Client: The target is the DUF4783 domain-containing protein from Tannerella serpentiformis: MRKLKTTILALFTAWGVYAADITPITEAMKSGNTAALSGSMYTEADVSVPGVSQRASAAEAAAILGRFFQGNPPTGFTVVHQADKNGGGFVVGKLQTASREYRVNITYVLKDGRALMQTIRIE

The starting minibinder is: NEEEEEEEEEDIKSALRNFIDMGKKAKSKEDVETKFEEFQALYPSIDKDNEELVELYKKYAKEFKELIKRFQ

Co-folded model of the target and the binder:
Amino acid sequence: MRKLKTTILALFTAWGVYAADITPITEAMKSGNTAALSGSMYTEADVSVPGVSQRASAAEAAAILGRFFQGNPPTGFTVVHQADKNGGGFVVGKLQTASREYRVNITYVLKDGRALMQTIRIE
Amino acid sequence: NEEEEEEEEEDIKSALRNFIDMGKKAKSKEDVETKFEEFQALYPSIDKDNEELVELYKKYAKEFKELIKRFQ
């Protein structure tokens, strides 16, 4: 494994150390598919976007994220870092939109081989 | 590339802040301990020659430990 100046997750993620398959989450993020994001959430999640931060049901989280995506249509999503620990994990990523790039932090729990988000922060 | 390293540094700082915020919102000792373990998994992504990031990580680790004590 070669050392990378940019961080292994931005360039390594194709063949780096992934603990869980988060493709449902990353595809939903880059397409702004809030129904798919809601389906990849735990029963409740902490959701934070500019101007709104609250604990929410999956349906409430989809509404919050939907309003954010309506104002900030996604054009891509890049995973910077990902790691699992103790039946959960996290993602540090970048959400590309038409206007700017947002930093994204996600934590998840693993249930039946599925990553279900417990937190998502976009800033 | 220095621009990419600067972006990576800010991404890590954002993640550290997110974890400590989650720790402050935790409602149980088990929840805060789980978040601390996830926080610790970020350490391998920190450039150990970046003294600012190392010190920030240590600061938040100390805060996490204090949060855990408050549940006892």

Consultant: All structures and outcomes here are computed predictions about the interface, not measurements.

Client: Binder D11 lies against target K94 and forms salt bridges with K94 and R103. Is D11E likely to reinforce the interaction?

Consultant: No, it is predicted to undermine it, and the variant has no reliable pose. The charge is unchanged, so the extra methylene may spoil the spacing of those bridges.

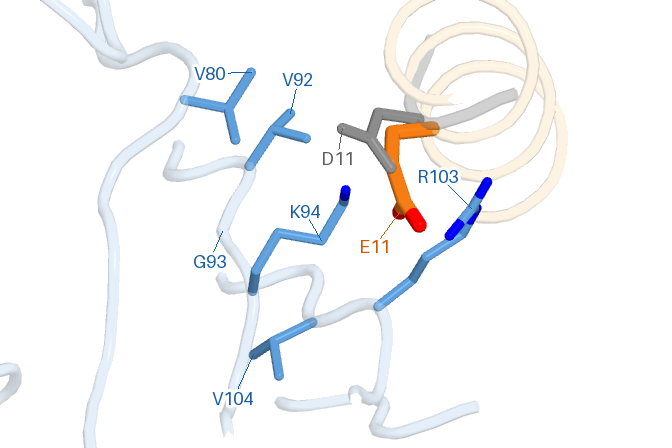
D11E laid onto the earlier pose, with the old side chain gray, the new one orange, and target residues, including K94 and R103, blue. Dashes in these pictures mark polar contacts in a single prediction; the discussion ignores those that don't recur across predictions.

Client: On the binder's second helix, A41 touches target K85, and S45 hydrogen-bonds to target H81. Would A41L with S45L be a step backward or forward?

Consultant: Backward: predicted binding worsens, with no convincing placement. Leucine cannot make serine's hydrogen bond, and either larger side chain might crowd the target.

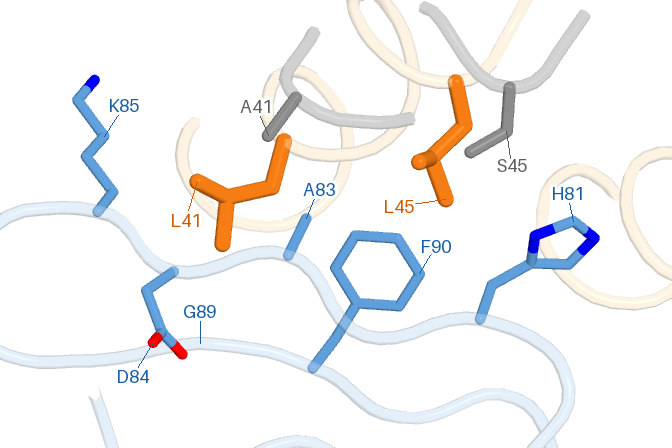
A41L and S45L near target H81, K85 and F90.

Client: Binder E7 pairs with target K94 near the like-charged E101, while binder E38 grazes target G88, G89, F90, T107 and Y108. Is E7D with E38K a gain or a loss?

Consultant: A predicted loss, with no dependable pose. Lysine may suit that uncharged patch poorly, but its effect cannot be separated from shortening residue 7.

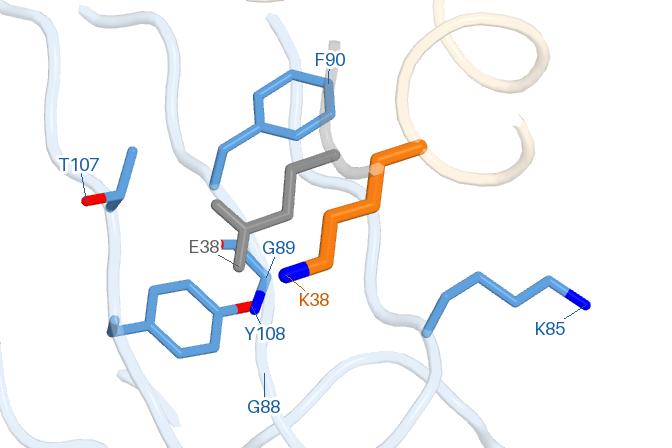
E38K beside target G88, G89, F90 and T107.

Client: Binder E8 only brushes target K5. Could E8R boost binding?

Consultant: No, predicted binding stays about level, so the starting sequence remains the working design. The arginine finds no lasting partner, suggesting that charge matters little here.

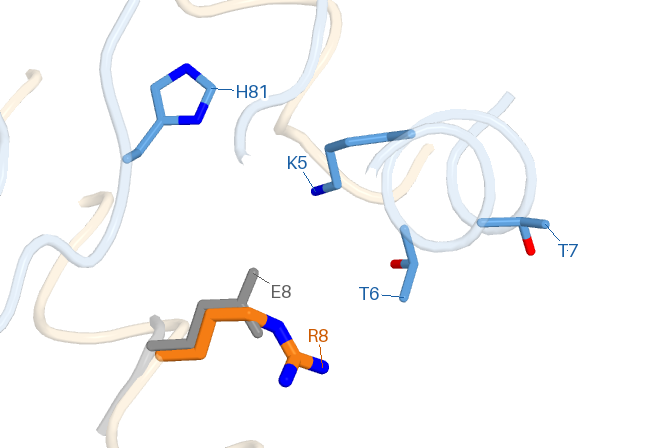
E8R with target K5, T6, T7 and H81.

Client: Binder E4 has no regular target contact, and D11 bridges to target K94 and R103. In which direction does E4L with D11E push binding?

Consultant: Downward, in the prediction, and the pose is uncertain. D11E already does this alone, and the leucine evidently offers no rescue.

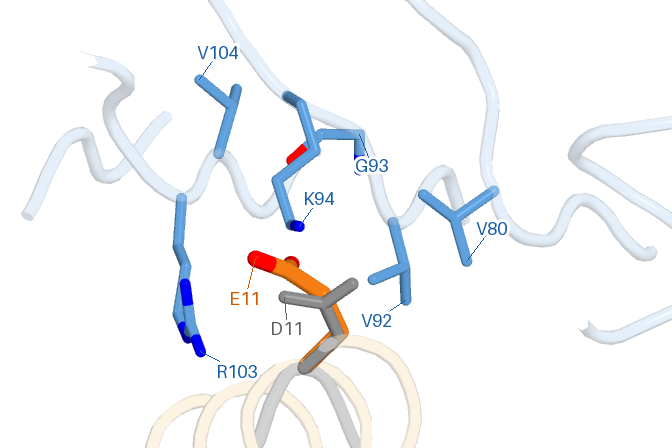
D11E laid onto the earlier pose, near target V92, K94 and R103.

Client: Binder N18 rests against target N105. Rate N18Y as positive, negative or null for affinity.

Consultant: Negative, as modelled. No trustworthy pose emerges, so the contacts cannot explain why tyrosine fares poorly.

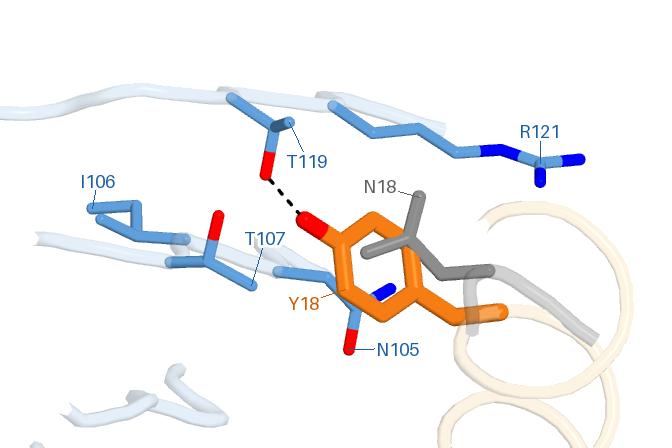
N18Y near target N105, T107, T119 and R121.

Client: Binder E38 skims the target patch around G89, F90 and T107. Is E38F likely to reinforce the interaction?

Consultant: Yes, the predicted gain is large, and this becomes the working design. F38 settles against target K85, G88, G89, F90 and T107. Glycines leave the strand's backbone accessible, and a flat, nonpolar ring probably covers it better than a carboxylate that prefers water. Binder A41 also reaches target F90. The gain comes despite a few lost contacts, including binder K35's hydrogen bond to target Q118.

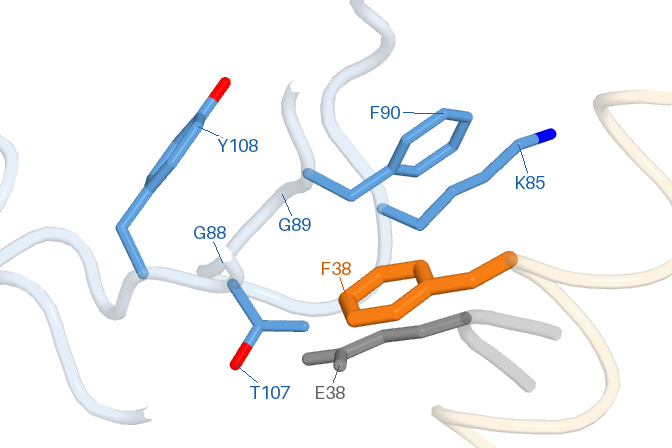
E38F with target K85, G88, G89, F90 and T107.

Client: Binder D11 still bridges to target K94 and R103. Would D11G be a step backward or forward?

Consultant: Backward, with weaker binding expected. Glycine only grazes target V92 and R103, and binder E7 loses its bridge to target K94 too. Together with D11E, this suggests that both aspartate's charge and its length matter. Glycine may also loosen the helix.

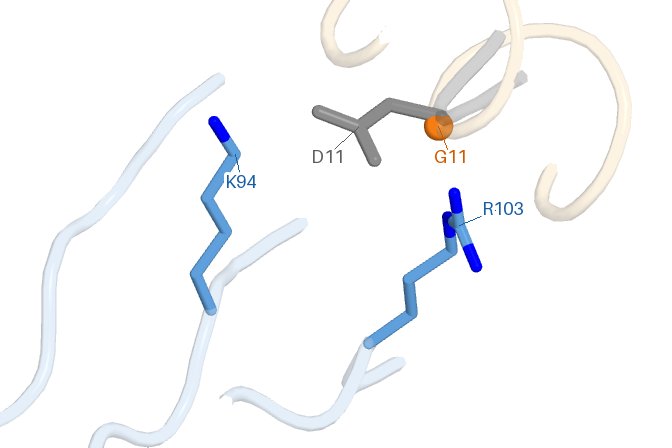
D11G beside target K94 and R103.

Client: Binder E7 pairs with target K94, and binder N18 now touches target N105 and R121. Is E7D with N18F a gain or a loss?

Consultant: A predicted gain, and both changes carry forward. D7 bridges to target K94 and R103 and adds a backbone hydrogen bond with R103, though target E101 remains close. F18 spreads across target N105, I106, T107, T119 and R121, while binder R17 pairs with target E123.

Either change could be responsible. Tyrosine's earlier loss at 18 might reflect a poorly accommodated hydroxyl, although the surrounding design differs.

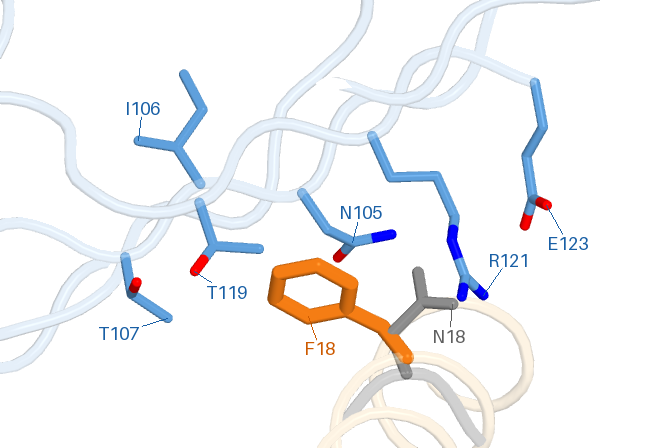
N18F with target N105, I106, T107, T119 and R121.

Client: Binder D7 pairs with target K94 and R103, and binder D21 with target R121. Could D7Y with D21E boost binding?

Consultant: No, it sharply reduces predicted binding. Y7 holds no steady contact, whereas E21 keeps the bridge to target R121. Losing the acid at 7 is the likelier cause, though it is not isolated.

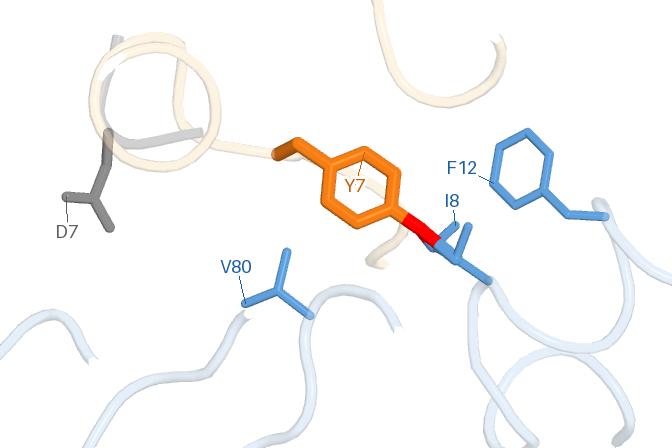
D7Y with the old binder laid onto the new pose, showing target I8, F12 and V80.

Client: Binder E10 hardly reaches target R103. In which direction does E10D push binding?

Consultant: Downward, by prediction, even though D10 gains packing and a salt bridge with target R103. The contacts do not explain this loss. Aspartate's weaker preference for helices is one possibility.

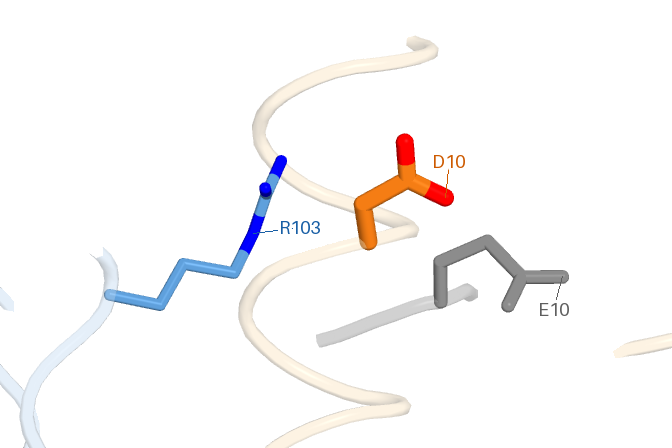
E10D beside target R103.

Client: Binder A15 sits against target V92, and binder F18 covers the target surface around N105 and T119. Rate A15L with F18Y as positive, negative or null.

Consultant: Strongly negative in the prediction, with no credible pose. Leucine may be too large for alanine's space, and tyrosine at 18 again accompanies a loss, but either could be at fault.

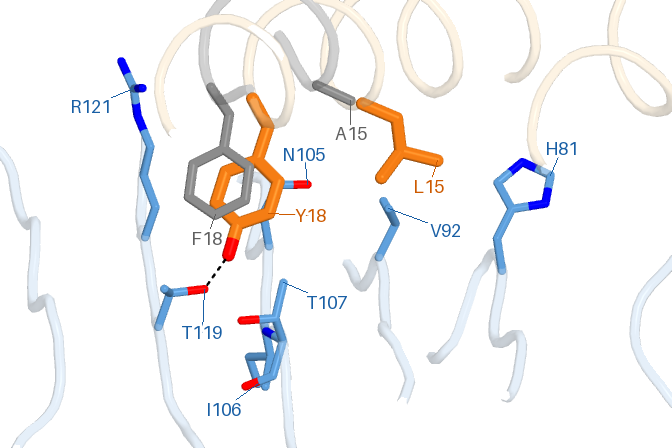
F18Y and A15L near target V92, N105, T107 and R121.

Client: Binder I12 has no persistent contact in the working design, and E37 just brushes target K85 and N86. Is I12P with E37R likely to reinforce the interaction?

Consultant: No, it is predicted to undermine it badly, leaving the placement unresolved. Proline lacks the backbone hydrogen a helix needs and may disrupt the first helix. Arginine could also be repelled by target K85.

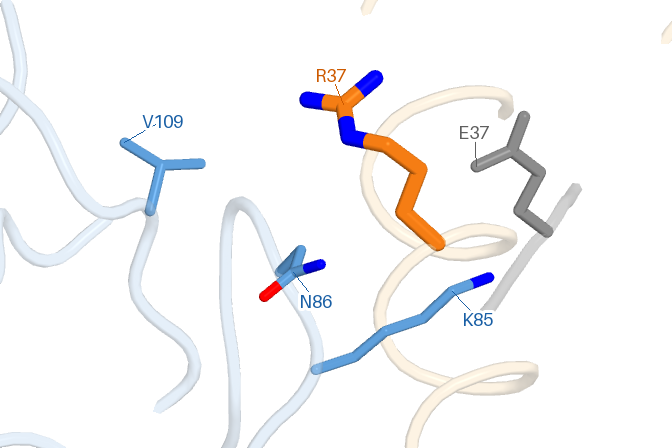
E37R with target K85, N86 and V109.

Client: Beside that lightly engaged E37, binder F38 contacts target K85, G89, F90 and T107. Would E37Y with F38L be a step backward or forward?

Consultant: Backward, as computed. Y37 lies against target K85 and N86, but L38 keeps only target G89 and T107, and binder A41 loses target F90. Leucine probably cannot match the ring's coverage, although tyrosine may contribute to the loss.

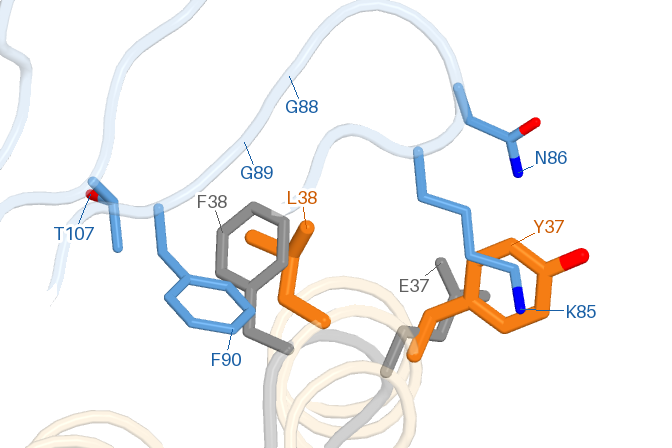
F38L and E37Y near target K85, N86, F90 and T107.

Client: Binder D7 bridges to target K94 and R103, and binder A15 meets target V92. Is D7E with A15I a gain or a loss?

Consultant: A large predicted loss. I15 touches target V92 and N105, but E7 merely grazes target R103, and binder R17, M22 and A41 each lose a contact. Such scattered losses suggest that bulk at 15 shifts the binder, though the longer acid may also hurt.

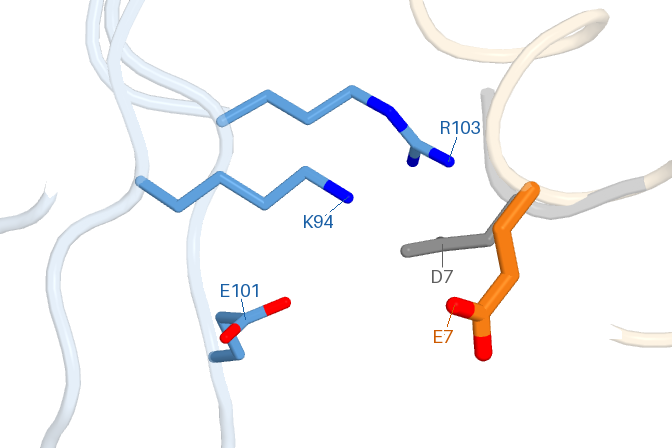
D7E near target K94, E101 and R103.

Client: Binder E37 makes only glancing contact with target K85 and N86. Could E37T boost binding?

Consultant: No, expected binding stays about level, and the change is not kept. T37 leans on target K85, while binder R17 loses its bridge to target E123. The acid at 37 seems dispensable.

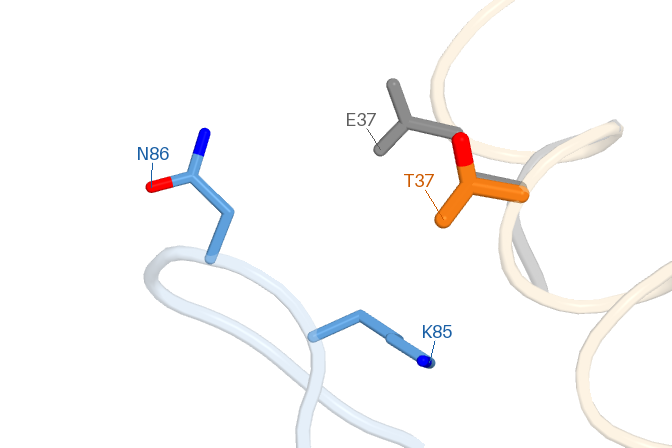
E37T beside target K85 and N86.

Client: Binder E10 skims target R103, and binder D21 packs and pairs with target R121. In which direction does E10K with D21E push binding?

Consultant: Downward, as modelled. K10 lies against target R103, bringing like charges together, while E21 keeps its salt bridge but loses the packing. Either could account for the decline.

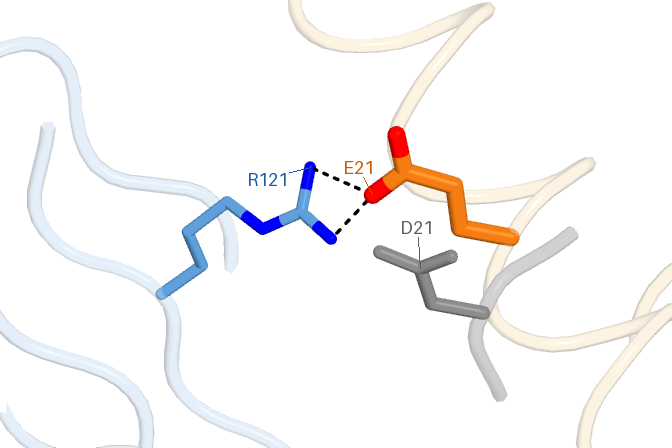
D21E beside target R121.

Client: Binder K35 now lacks a steady partner, and E37 grazes target K85 and N86. Rate K35M with E37L as positive, negative or null.

Consultant: Positive for predicted affinity, and both join the working design. M35 reaches target T107 and L37 rests on target N86, although binder R17 loses target E123 and binder M22 loses target T107. Nonpolar side chains plausibly extend the packing around binder F38, but neither earns the credit alone.

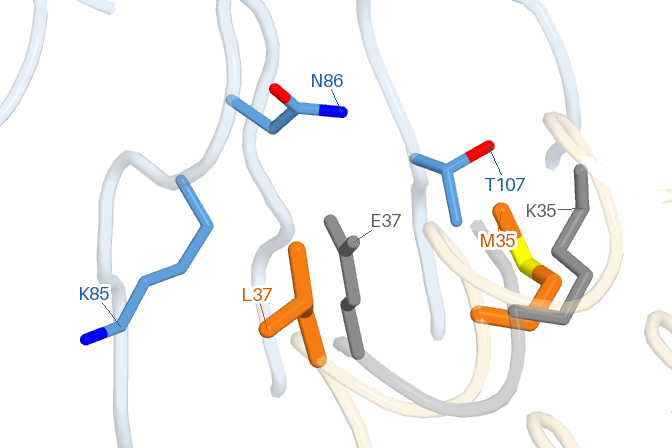
E37L and K35M with target K85, N86 and T107.

Client: Binder E10 still only brushes target R103. Is E10L likely to reinforce the interaction?

Consultant: No, it is predicted to leave it much as it is, and the working design keeps E10. Leucine lies against target R103, apparently for little net benefit.

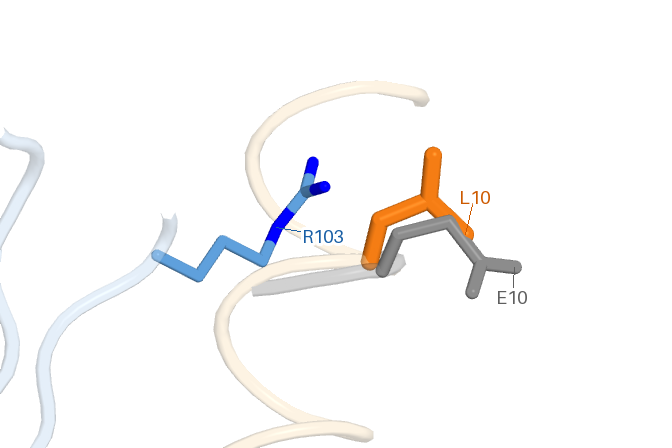
E10L beside target R103.

Client: Which design is best overall?

Consultant: The one carrying E7D, N18F, K35M, E37L and E38F. It is predicted to bind far better than the start, with a confidently modelled interface: NEEEEEDEEEDIKSALRFFIDMGKKAKSKEDVETMFLFFQALYPSIDKDNEELVELYKKYAKEFKELIKRFQ

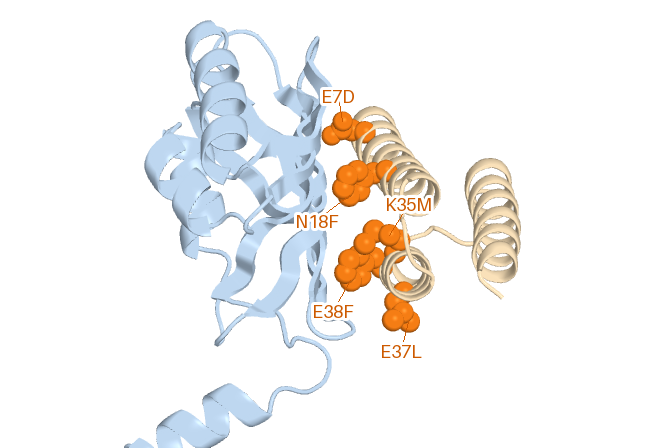
The final complex, with the target pale blue, the binder pale orange and the side chains that differ from the start as orange spheres.

Client: What does this target want from a binder?

Consultant: The predictions favor nonpolar coverage of its strands, flanked by acids that meet its basic residues. The clearest case is phenylalanine at binder position 38, over target G88, G89, F90 and T107. Phenylalanine at 18, methionine at 35 and leucine at 37 add packing, though each is supported only as part of a pair. Binder F19, A41 and L42 also gather around target F90.

The favored acids are short: binder D7 and D11 facing target K94 and R103, and binder D21 facing target R121, with the firmest evidence at 11. In the final model, binder S14 hydrogen-bonds to target N105 and E123, and binder S45 to target H81.

The predictions argue against lengthening or removing the acid at binder position 11, tyrosine at 18 and aspartate at 10. Paired changes also caution against bulk at 15, 41 and 45, proline within the first helix, tyrosine at 7, and positive charges beside target K85 or R103. An added contact, even a salt bridge, does not by itself mean better predicted binding.